Nanobody substitutions against an antibiotic biosynthesis monooxygenase

The target is an antibiotic biosynthesis monooxygenase from Bacteroidota.

Target sequence: MMVRISEIDILPEFLNEYNAILKEEAAASVQKEPGVIAIFPMSMKEQPNQIRIVEIYADSAAYRSHLKTPHFRHYKTSTQKMVRSLKLVDMNALDREAMLHIFRKLK

Starting nanobody binder, numbered sequentially along the chain: QLQLVESGGGLVQAGGSLRLSCTASGSFDGGGWFRQGPGKEREFVAVIDDDGSEIYYVDSVKGRFTISRDNAKNTLYLQMNSLKSEDTAVYYCAADTVDSPRWYEYWGKGTRVTVSS

A model of the two together, with the target as the first chain:
Amino acid sequence: MMVRISEIDILPEFLNEYNAILKEEAAASVQKEPGVIAIFPMSMKEQPNQIRIVEIYADSAAYRSHLKTPHFRHYKTSTQKMVRSLKLVDMNALDREAMLHIFRKLK
Amino acid sequence: QLQLVESGGGLVQAGGSLRLSCTASGSFDGGGWFRQGPGKEREFVAVIDDDGSEIYYVDSVKGRFTISRDNAKNTLYLQMNSLKSEDTAVYYCAADTVDSPRWYEYWGKGTRVTVSS
């Protein structure tokens, strides 16, 4: 299982457009790619241009397959002008068993 | 590992044109041009996807610059028209591959463009 947090600073003039494109990409990824377990876009409450995305992939092969999809490539290419900075932070899942129970609580 | 080499920079008068080229050591997926002016942070100029169906520009160059690619030659281009003094910068080519874990992972050393008034 591959876990990542994306830390993205969006230029304020593009925030609405960026959020629309990100929502479309996240939905397409989870719906069309069995190996994309989660893409959870979030923003800081008091700094809405500060985006945080929790990303969970089944494995590194699922992640590499995700990078080749038309919906990810569209997101990456179309949003480049909107991104002031981007940091990808690789993470370890500390309690993988708890994750199964968490997802079952969502309806 | 992808290697990128820019060329075509130089000194040009305002209103003039330059064409930048970037030759890659192999096939690449996404490509782009970025620039860093004196005392400024590096900024996005233009990006193009693998088949050229998606192209985006920073607003300040829209209508004046054209990004293109020749996949048979593994080459990325930037046609710069109606150049302005504020276009003075080191221009960097950037690209990635289909297997790259990072966006625009590979970068050239840059080519200098100076626009005189």
């Amino acid at each position: 299982m591959m876990v990542r947090i994306s830390e993205i600073d969006i230029l304020p003039e593009f925030l609405n457009e960026y959020n629309a494109i990100l929502k479309e990409e996240a939905a397409a990824s989870v719906q069309k790619e069995p190996g994309v377990i989660a893409i959870f876009p979030m923003s800081m409450k008091e700094q809405p241009n500060q985006i945080r995305i929790v990303e969970i992939y089944a494995d590194s092969a699922a992640y590499r397959s995700h990078l080749k999809t038309p919906h990810f490539r569209h997101y990456k290419t179309s949003t480049q002008k909107m991104v002031r900075s981007l940091k990808l932070v690789d993470m370890n899942a500390l309690d993988r068993e708890a994750m199964l129970h968490i997802f079952r609580k969502l309806k | 590992q992808l290697q990128l080499v820019e060329s075509g920079g130089g000194l040009v008068q305002a209103g003039g044109s330059l064409r930048l080229s970037c030759t890659a050591s192999g096939s690449f997926d996404g490509g782009g041009w970025f620039r860093q002016g004196p005392g400024k942070e590096r900024e996005f100029v233009a990006v193009i996807d693998d088949d050229g169906s998606e192209i985006y520009y920073v607003d300040s160059v829209k209508g004046r610059f054209t990004i293109s690619r020749d996949n048979a030659k593994n080459t990325l281009y930037l046609q710069m028209n109606s150049l302005k003094s504020e276009d003075t910068a080191v221009y960097y080519c950037a690209a990635d591959t289909v297997d790259s874990p990072r966006w625009y992972e590979y970068w050239g050393k840059g080519t200098r463009v100076t626009v005189s008034s």

All structures and binding outcomes here are computational predictions rather than measurements.

1. Problem: Is predicted binding increased, decreased or unchanged by the binder substitution Asp49 to Tyr? Solution: Decreased. Neither version has a reliable pose on the target, so contacts cannot explain the difference. The starting design remains the parent sequence, the best so far and the basis for the next round.

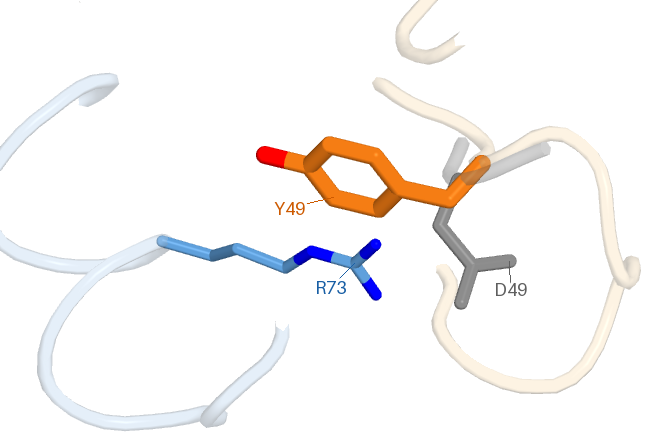
Asp49 to Tyr near target Arg73, with the old binder laid onto the new pose, the old side chain gray, the new one orange and the target residue blue. In every panel, a dashed line is a polar contact in that particular model; the discussion ignores those that don't recur across predictions.

2. Problem: What is your best estimate: does binder Tyr104 to Gln strengthen, weaken or preserve binding? Solution: It strengthens binding greatly, by this prediction. Where the model could not place the binder with confidence, it now finds a pose in which Gln104 grazes target Gln80. So faint a contact hardly explains the gain, though a slimmer polar side chain may fit better than an aromatic ring. This variant becomes the parent sequence.

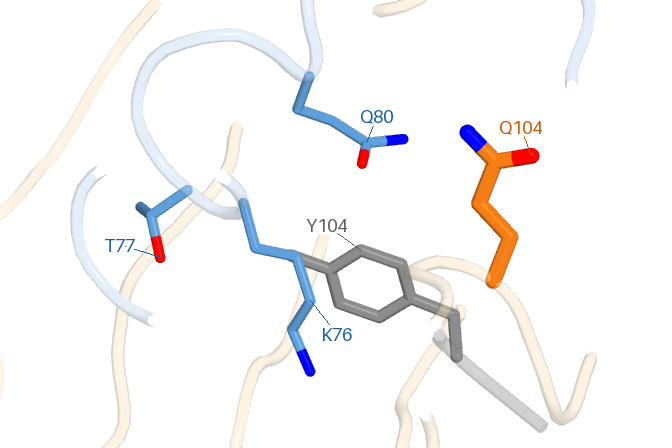
Tyr104 to Gln, with target Lys76, Thr77 and Gln80.

3. Problem: Suppose someone changes binder Arg102 to Met. Would that be an upgrade for binding? Solution: No, the prediction is more of a wash. Arg102 only brushes target Lys76, Leu86 and Leu88, while Met rests against Leu86. The positive charge seems to add little at this stage, and the hydrophobic replacement brings no clear benefit. Arg102 stays.

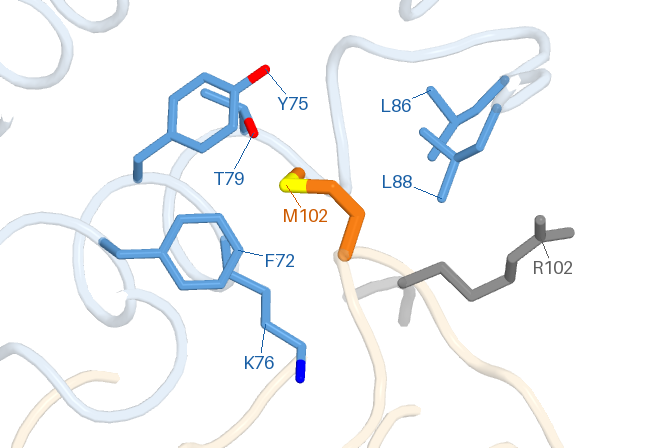
Arg102 to Met, with target residues including Lys76, Leu86 and Leu88.

4. Problem: Is binding diminished in the binder carrying Asp29 to Ser and Asp49 to Asn? Solution: No; it is predicted to be enhanced. Position 29 gives up a salt bridge to target Arg73 and keeps no lasting contact, while position 49 goes from skimming target Thr77 to packing against it. Binder Arg102 gains a backbone hydrogen bond to target Lys76 and packing on target Leu86, and binder Trp103 gains a hydrogen bond to target Thr79. A neutral amide may be easier to bury than a carboxylate, but neither substitution is tested alone. Both enter the parent sequence.

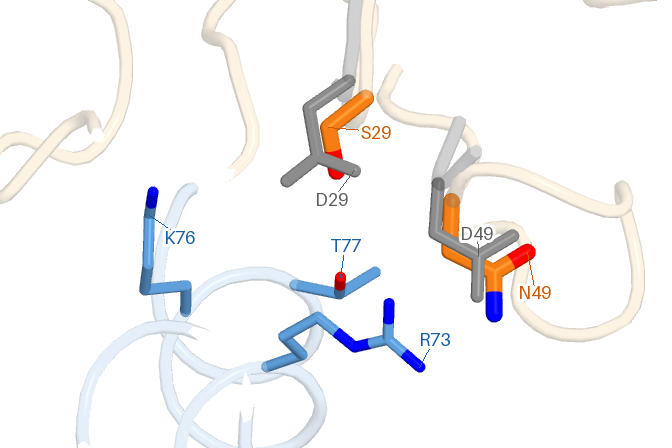
Asp29 to Ser and Asp49 to Asn, with target Arg73, Lys76 and Thr77.

5. Problem: Assuming a binder with Ser100 to Phe were built, would it beat the parent sequence at binding? Solution: Probably not; it is predicted to fall far short. Ser100 makes a backbone hydrogen bond to target Lys76, whereas Phe, in a shifted pose, scarcely reaches target Tyr63 and Arg64. Binder Val98 picks up target Leu67, but binder Phe34, Pro101 and Arg102 lose contacts with target Gln80, Leu88 and Lys76, respectively. The ring is probably too bulky for the original arrangement. Ser100 is kept.

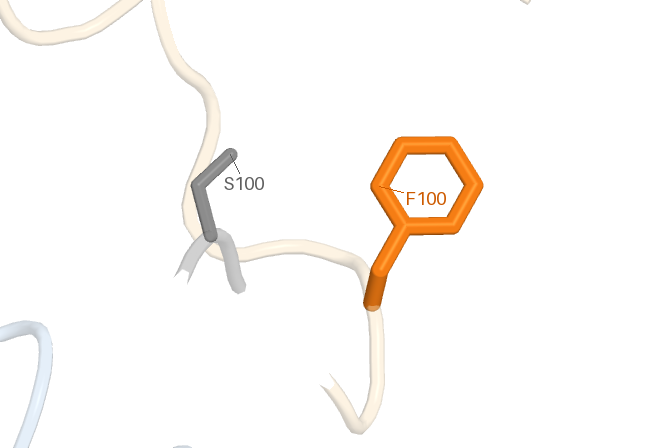
Ser100 to Phe, with the old binder laid onto the new pose and no target residue near enough to draw.

6. Problem: How would you classify predicted binding after binder Glu54 to His: increased, decreased or unchanged? Solution: Sharply decreased. Glu54 lies against target His74 and hydrogen-bonds to it, and with His the binder has no dependable pose. A carboxylate is a good acceptor for a histidine's ring NH, and a second histidine probably cannot reproduce that pairing. Glu54 stays.

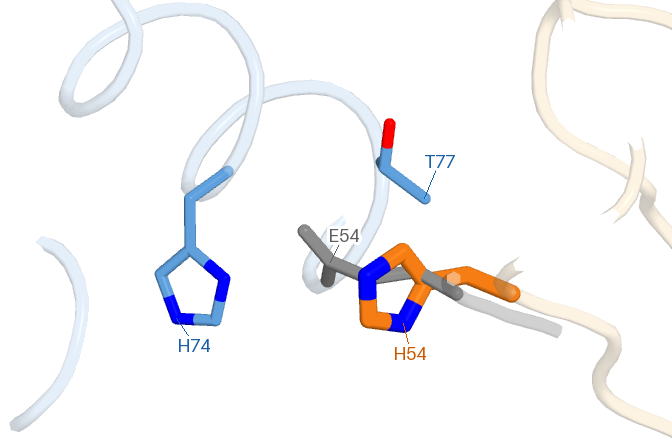
Glu54 to His, with target His74 and Thr77.

7. Problem: Would you estimate that binder Asp96 to Arg strengthens, weakens or preserves binding? Solution: It weakens binding severely, by this prediction. Asp96 forms a salt bridge with target Lys76, while the Arg variant cannot be placed confidently. Reversing the charge likely turns attraction into repulsion, and the longer side chain may add crowding. The parent sequence is unchanged.

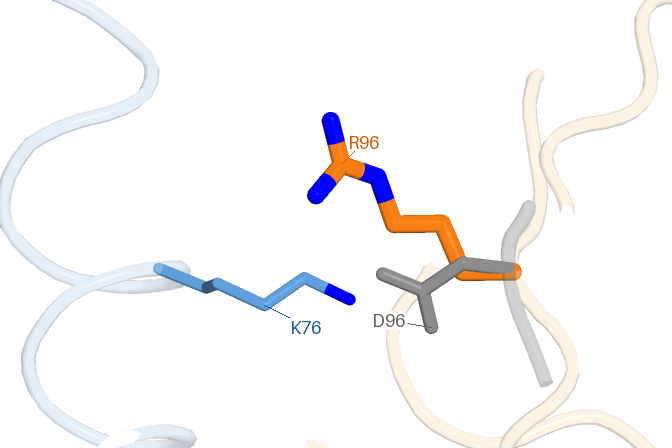
Asp96 to Arg beside target Lys76, with the variant laid onto the earlier design's pose.

8. Problem: Suppose the binder takes the substitution Gln104 to Tyr. Is that an upgrade for binding? Solution: No, a large predicted downgrade. In the current parent sequence, Gln104 both packs against target Gln80 and hydrogen-bonds to it. Tyr keeps the packing without the bond, and a new contact between binder Pro101 and target Leu67 does not compensate. Together with round 2, this suggests that the site suits an amide better than an aromatic ring. Gln104 is retained.

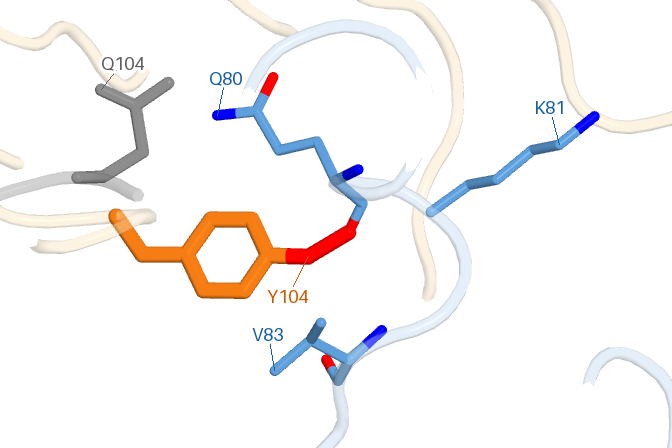
Gln104 to Tyr, with target Gln80, Lys81 and Val83.

9. Problem: Is binding diminished in the binder's Gly30 to Asn variant? Solution: No; modelled binding is enhanced. Gly30 has no persistent contact, whereas Asn sits against target Thr77 and hydrogen-bonds to it. Binder Asp96 gains a hydrogen bond to target Gln80, and binder Pro101 meets target Leu67. Some packing is lost: binder Phe34 and Gln104 on target Gln80, and binder Val98 on target Lys68. Giving the threonine a polar partner plausibly helps outweigh those losses. Asn30 joins the parent sequence.

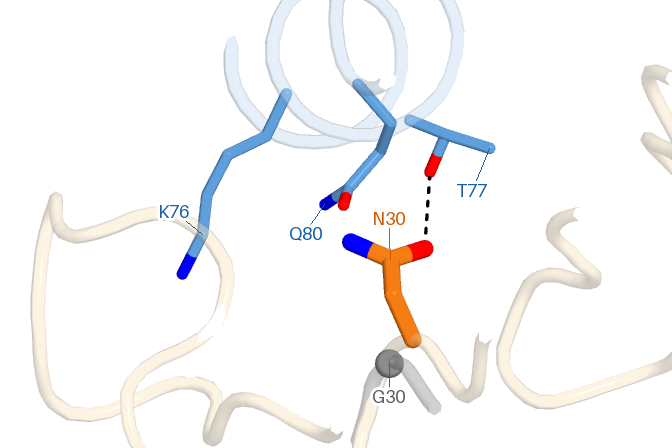
Gly30 to Asn, with target Lys76, Thr77 and Gln80.

10. Problem: If a binder with Tyr56 to Asn and Asp96 to Ser were made, would it outdo the parent sequence? Solution: Probably not; its predicted binding falls short. Position 56 trades packing on target Thr77 and Ser78 for a hydrogen bond to the Thr77 backbone. Ser96 keeps none of Asp's contacts, including the salt bridge to target Lys76 and the hydrogen bond to target Gln80. Binder Asn30 and Asn49 also stop packing on target Thr77, as does binder Arg102 on target Leu88. The missing ring, the missing charge or both could be responsible. Neither substitution is kept.

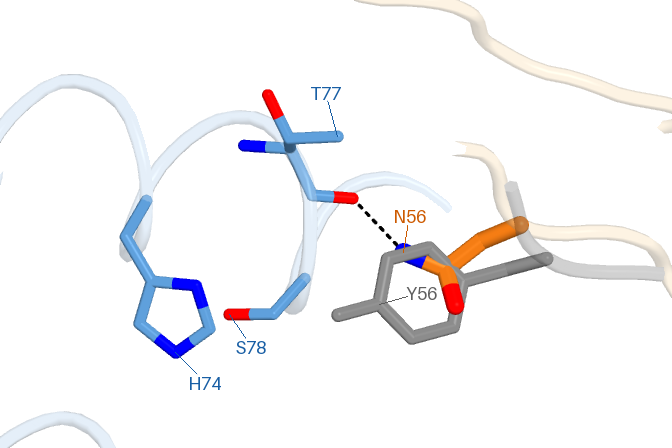
Tyr56 to Asn, with target His74, Thr77 and Ser78.

11. Problem: With binder Asp50 to Gly and Asp96 to Asn, is computed binding increased, decreased or unchanged? Solution: Greatly decreased. The aspartates form salt bridges to target Arg73 and Lys76, respectively, and neither replacement holds a stable contact. Binder Asn30 and Arg102 lose packing on target Thr77 and Leu86, and binder Gln104 loses a hydrogen bond to target Gln80. Since Asn is close to Asp in shape, charge probably matters at 96, though the two effects cannot be separated. Both aspartates stay.

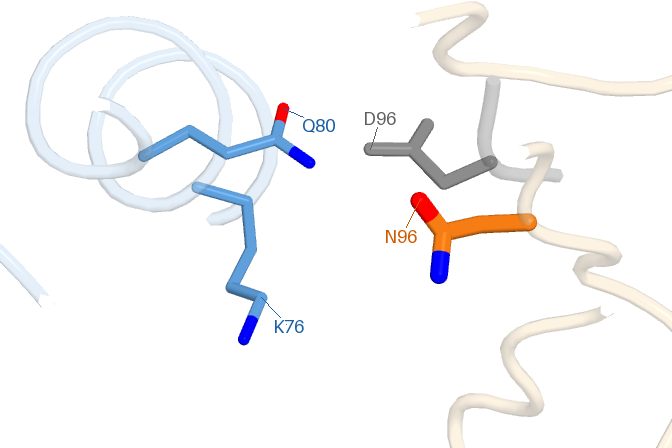
Asp96 to Asn, with target Lys76 and Gln80.

12. Problem: By your best estimate, do binder Arg102 to Ser and Gln104 to Glu together strengthen, weaken or preserve binding? Solution: They weaken it, as modelled. Ser102 keeps the backbone hydrogen bond to target Lys76 but loses the packing on target Leu86 and Leu88, presumably because it is too short. Glu104 only grazes target Gln80, where Gln makes hydrogen bonds. Elsewhere, binder Phe34 and Val47 gain contacts while binder Asn30, Asp96 and Pro101 lose some. This round cannot apportion the decline, and the pair is dropped.

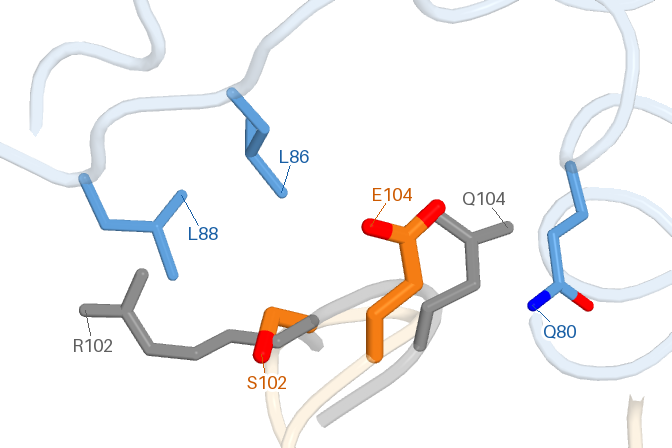
Arg102 to Ser and Gln104 to Glu, with target Gln80, Leu86 and Leu88.

13. Problem: Suppose someone changes binder Arg102 to Tyr and Trp103 to Leu. Would that upgrade binding? Solution: No, it is a predicted downgrade. Tyr102 still lies against target Leu86 and Leu88 but lacks the backbone hydrogen bond to Lys76. Binder Trp103 spans target Tyr75, Lys76, Gln80, Val83 and Leu86, with hydrogen bonds to Thr79 and the Lys76 backbone; Leu retains only the packing on Gln80. Among other shifts, binder Lys62 comes close to the similarly charged target Lys81. Losing the broad indole ring is a plausible cause, though it is not isolated here. The parent sequence stands.

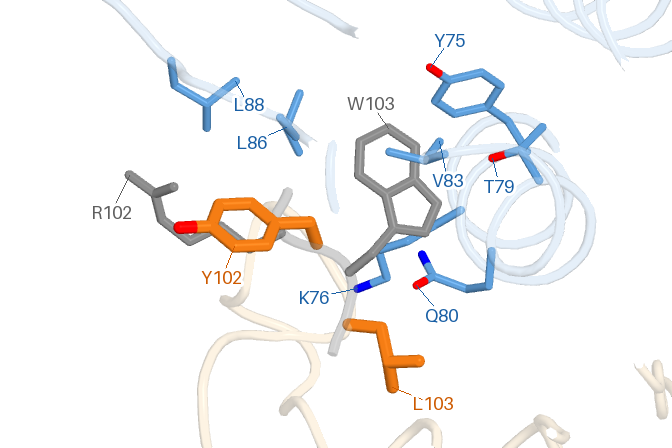
Arg102 to Tyr and Trp103 to Leu, with target residues including Tyr75, Lys76, Thr79, Gln80 and Leu86.

14. Problem: Does binder Asp99 to Glu diminish binding? Solution: No, predicted binding is about the same. Both side chains make only glancing contact with target Leu67, so the extra length apparently has little to gain or disturb. Asp99 remains.

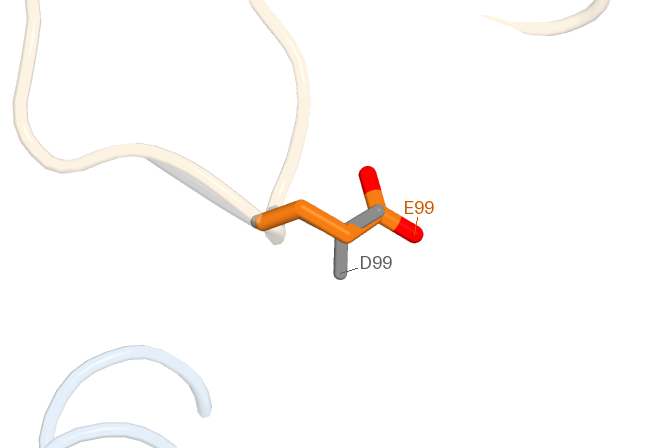
Asp99 to Glu, with no target residue close enough to be shown.

15. Problem: Assuming a binder with only Gln104 to Glu were built, would it beat the parent sequence? Solution: Probably not; it is expected to bind less well. Gln104 hydrogen-bonds to both the side chain and the backbone of target Gln80. Glu packs there and keeps the side-chain bond, but loses the one to the backbone, perhaps because a carboxylate cannot donate a hydrogen bond as an amide can. Binder Asp96 also loses its bond to target Gln80, and a new salt bridge from binder Asp99 to target Lys68 does not make up the difference. Gln104 stays.

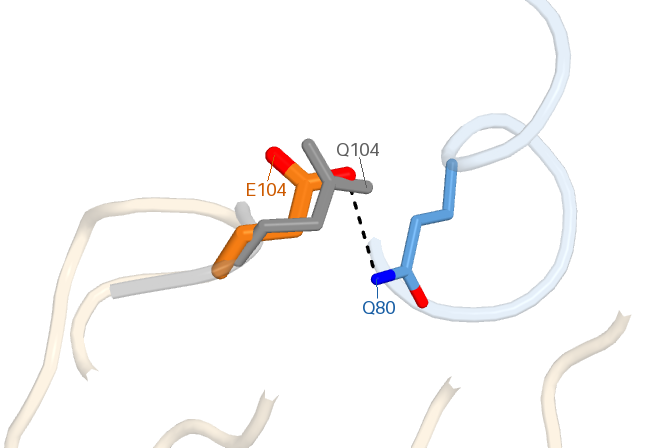
Gln104 to Glu, with target Gln80.

16. Problem: Does binder Pro101 to Phe leave predicted binding increased, decreased or unchanged? Solution: Essentially unchanged. Pro101 rests on target Leu67, while Phe also reaches target Glu55, Phe72, Leu86 and Leu88. The contacts do not explain why this wider, mostly hydrophobic packing brings no gain. Pro101 is kept.

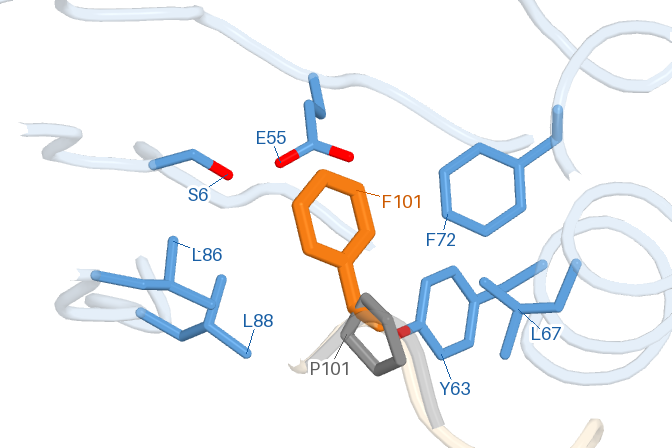
Pro101 to Phe, with target residues including Glu55, Leu67, Phe72, Leu86 and Leu88.

17. Problem: Could you estimate whether binder Val47 to Asp strengthens, weakens or preserves binding? Solution: It weakens binding greatly, by this prediction. Val47 sits against target Gln80, and with Asp the model finds no trustworthy pose. Burying a charge in place of a small nonpolar side chain is probably costly. Val47 is retained.

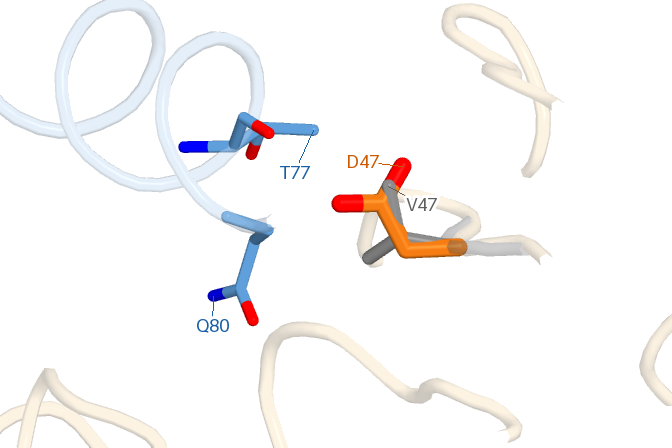
Val47 to Asp near target Thr77 and Gln80, with the variant laid onto the earlier design's pose.

The best design overall is the parent sequence from round 9, which is predicted to bind far better than the start and has a confidently modelled interface. It carries Asp29 to Ser, Gly30 to Asn, Asp49 to Asn and Tyr104 to Gln.

Final sequence: QLQLVESGGGLVQAGGSLRLSCTASGSFSNGGWFRQGPGKEREFVAVINDDGSEIYYVDSVKGRFTISRDNAKNTLYLQMNSLKSEDTAVYYCAADTVDSPRWQEYWGKGTRVTVSS

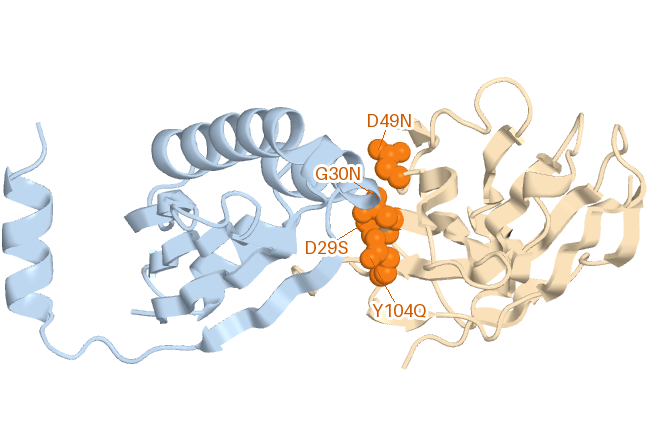
The whole final complex, with the target pale blue, the binder pale orange and the side chains that differ from the start as orange spheres.

The predictions favor a binder that grips the target's helical stretch from Arg73 to Lys81. Acidic side chains suit binder positions 50, 54 and 96, which face target Arg73, His74 and Lys76, respectively. Neutral amides suit binder positions 30 and 49, beside target Thr77, and position 104, beside target Gln80. For packing, they favor a small nonpolar residue at binder 47, Tyr at 56, a long or large side chain at 102 and Trp at 103. The evidence for the residues at 49, 50, 56 and 103, and for size at 102, rests on paired substitutions.

The predictions also favor keeping binder position 100 small, in a loop whose backbone hydrogen-bonds to target Lys76. In the binder, they argue against removing or reversing the charge at 96, and against Asp at 47, Tyr at 49, His at 54, Phe at 100, and Tyr or Glu at 104. Glu at 99, Phe at 101 and Met at 102 are tolerated but offer no predicted advantage.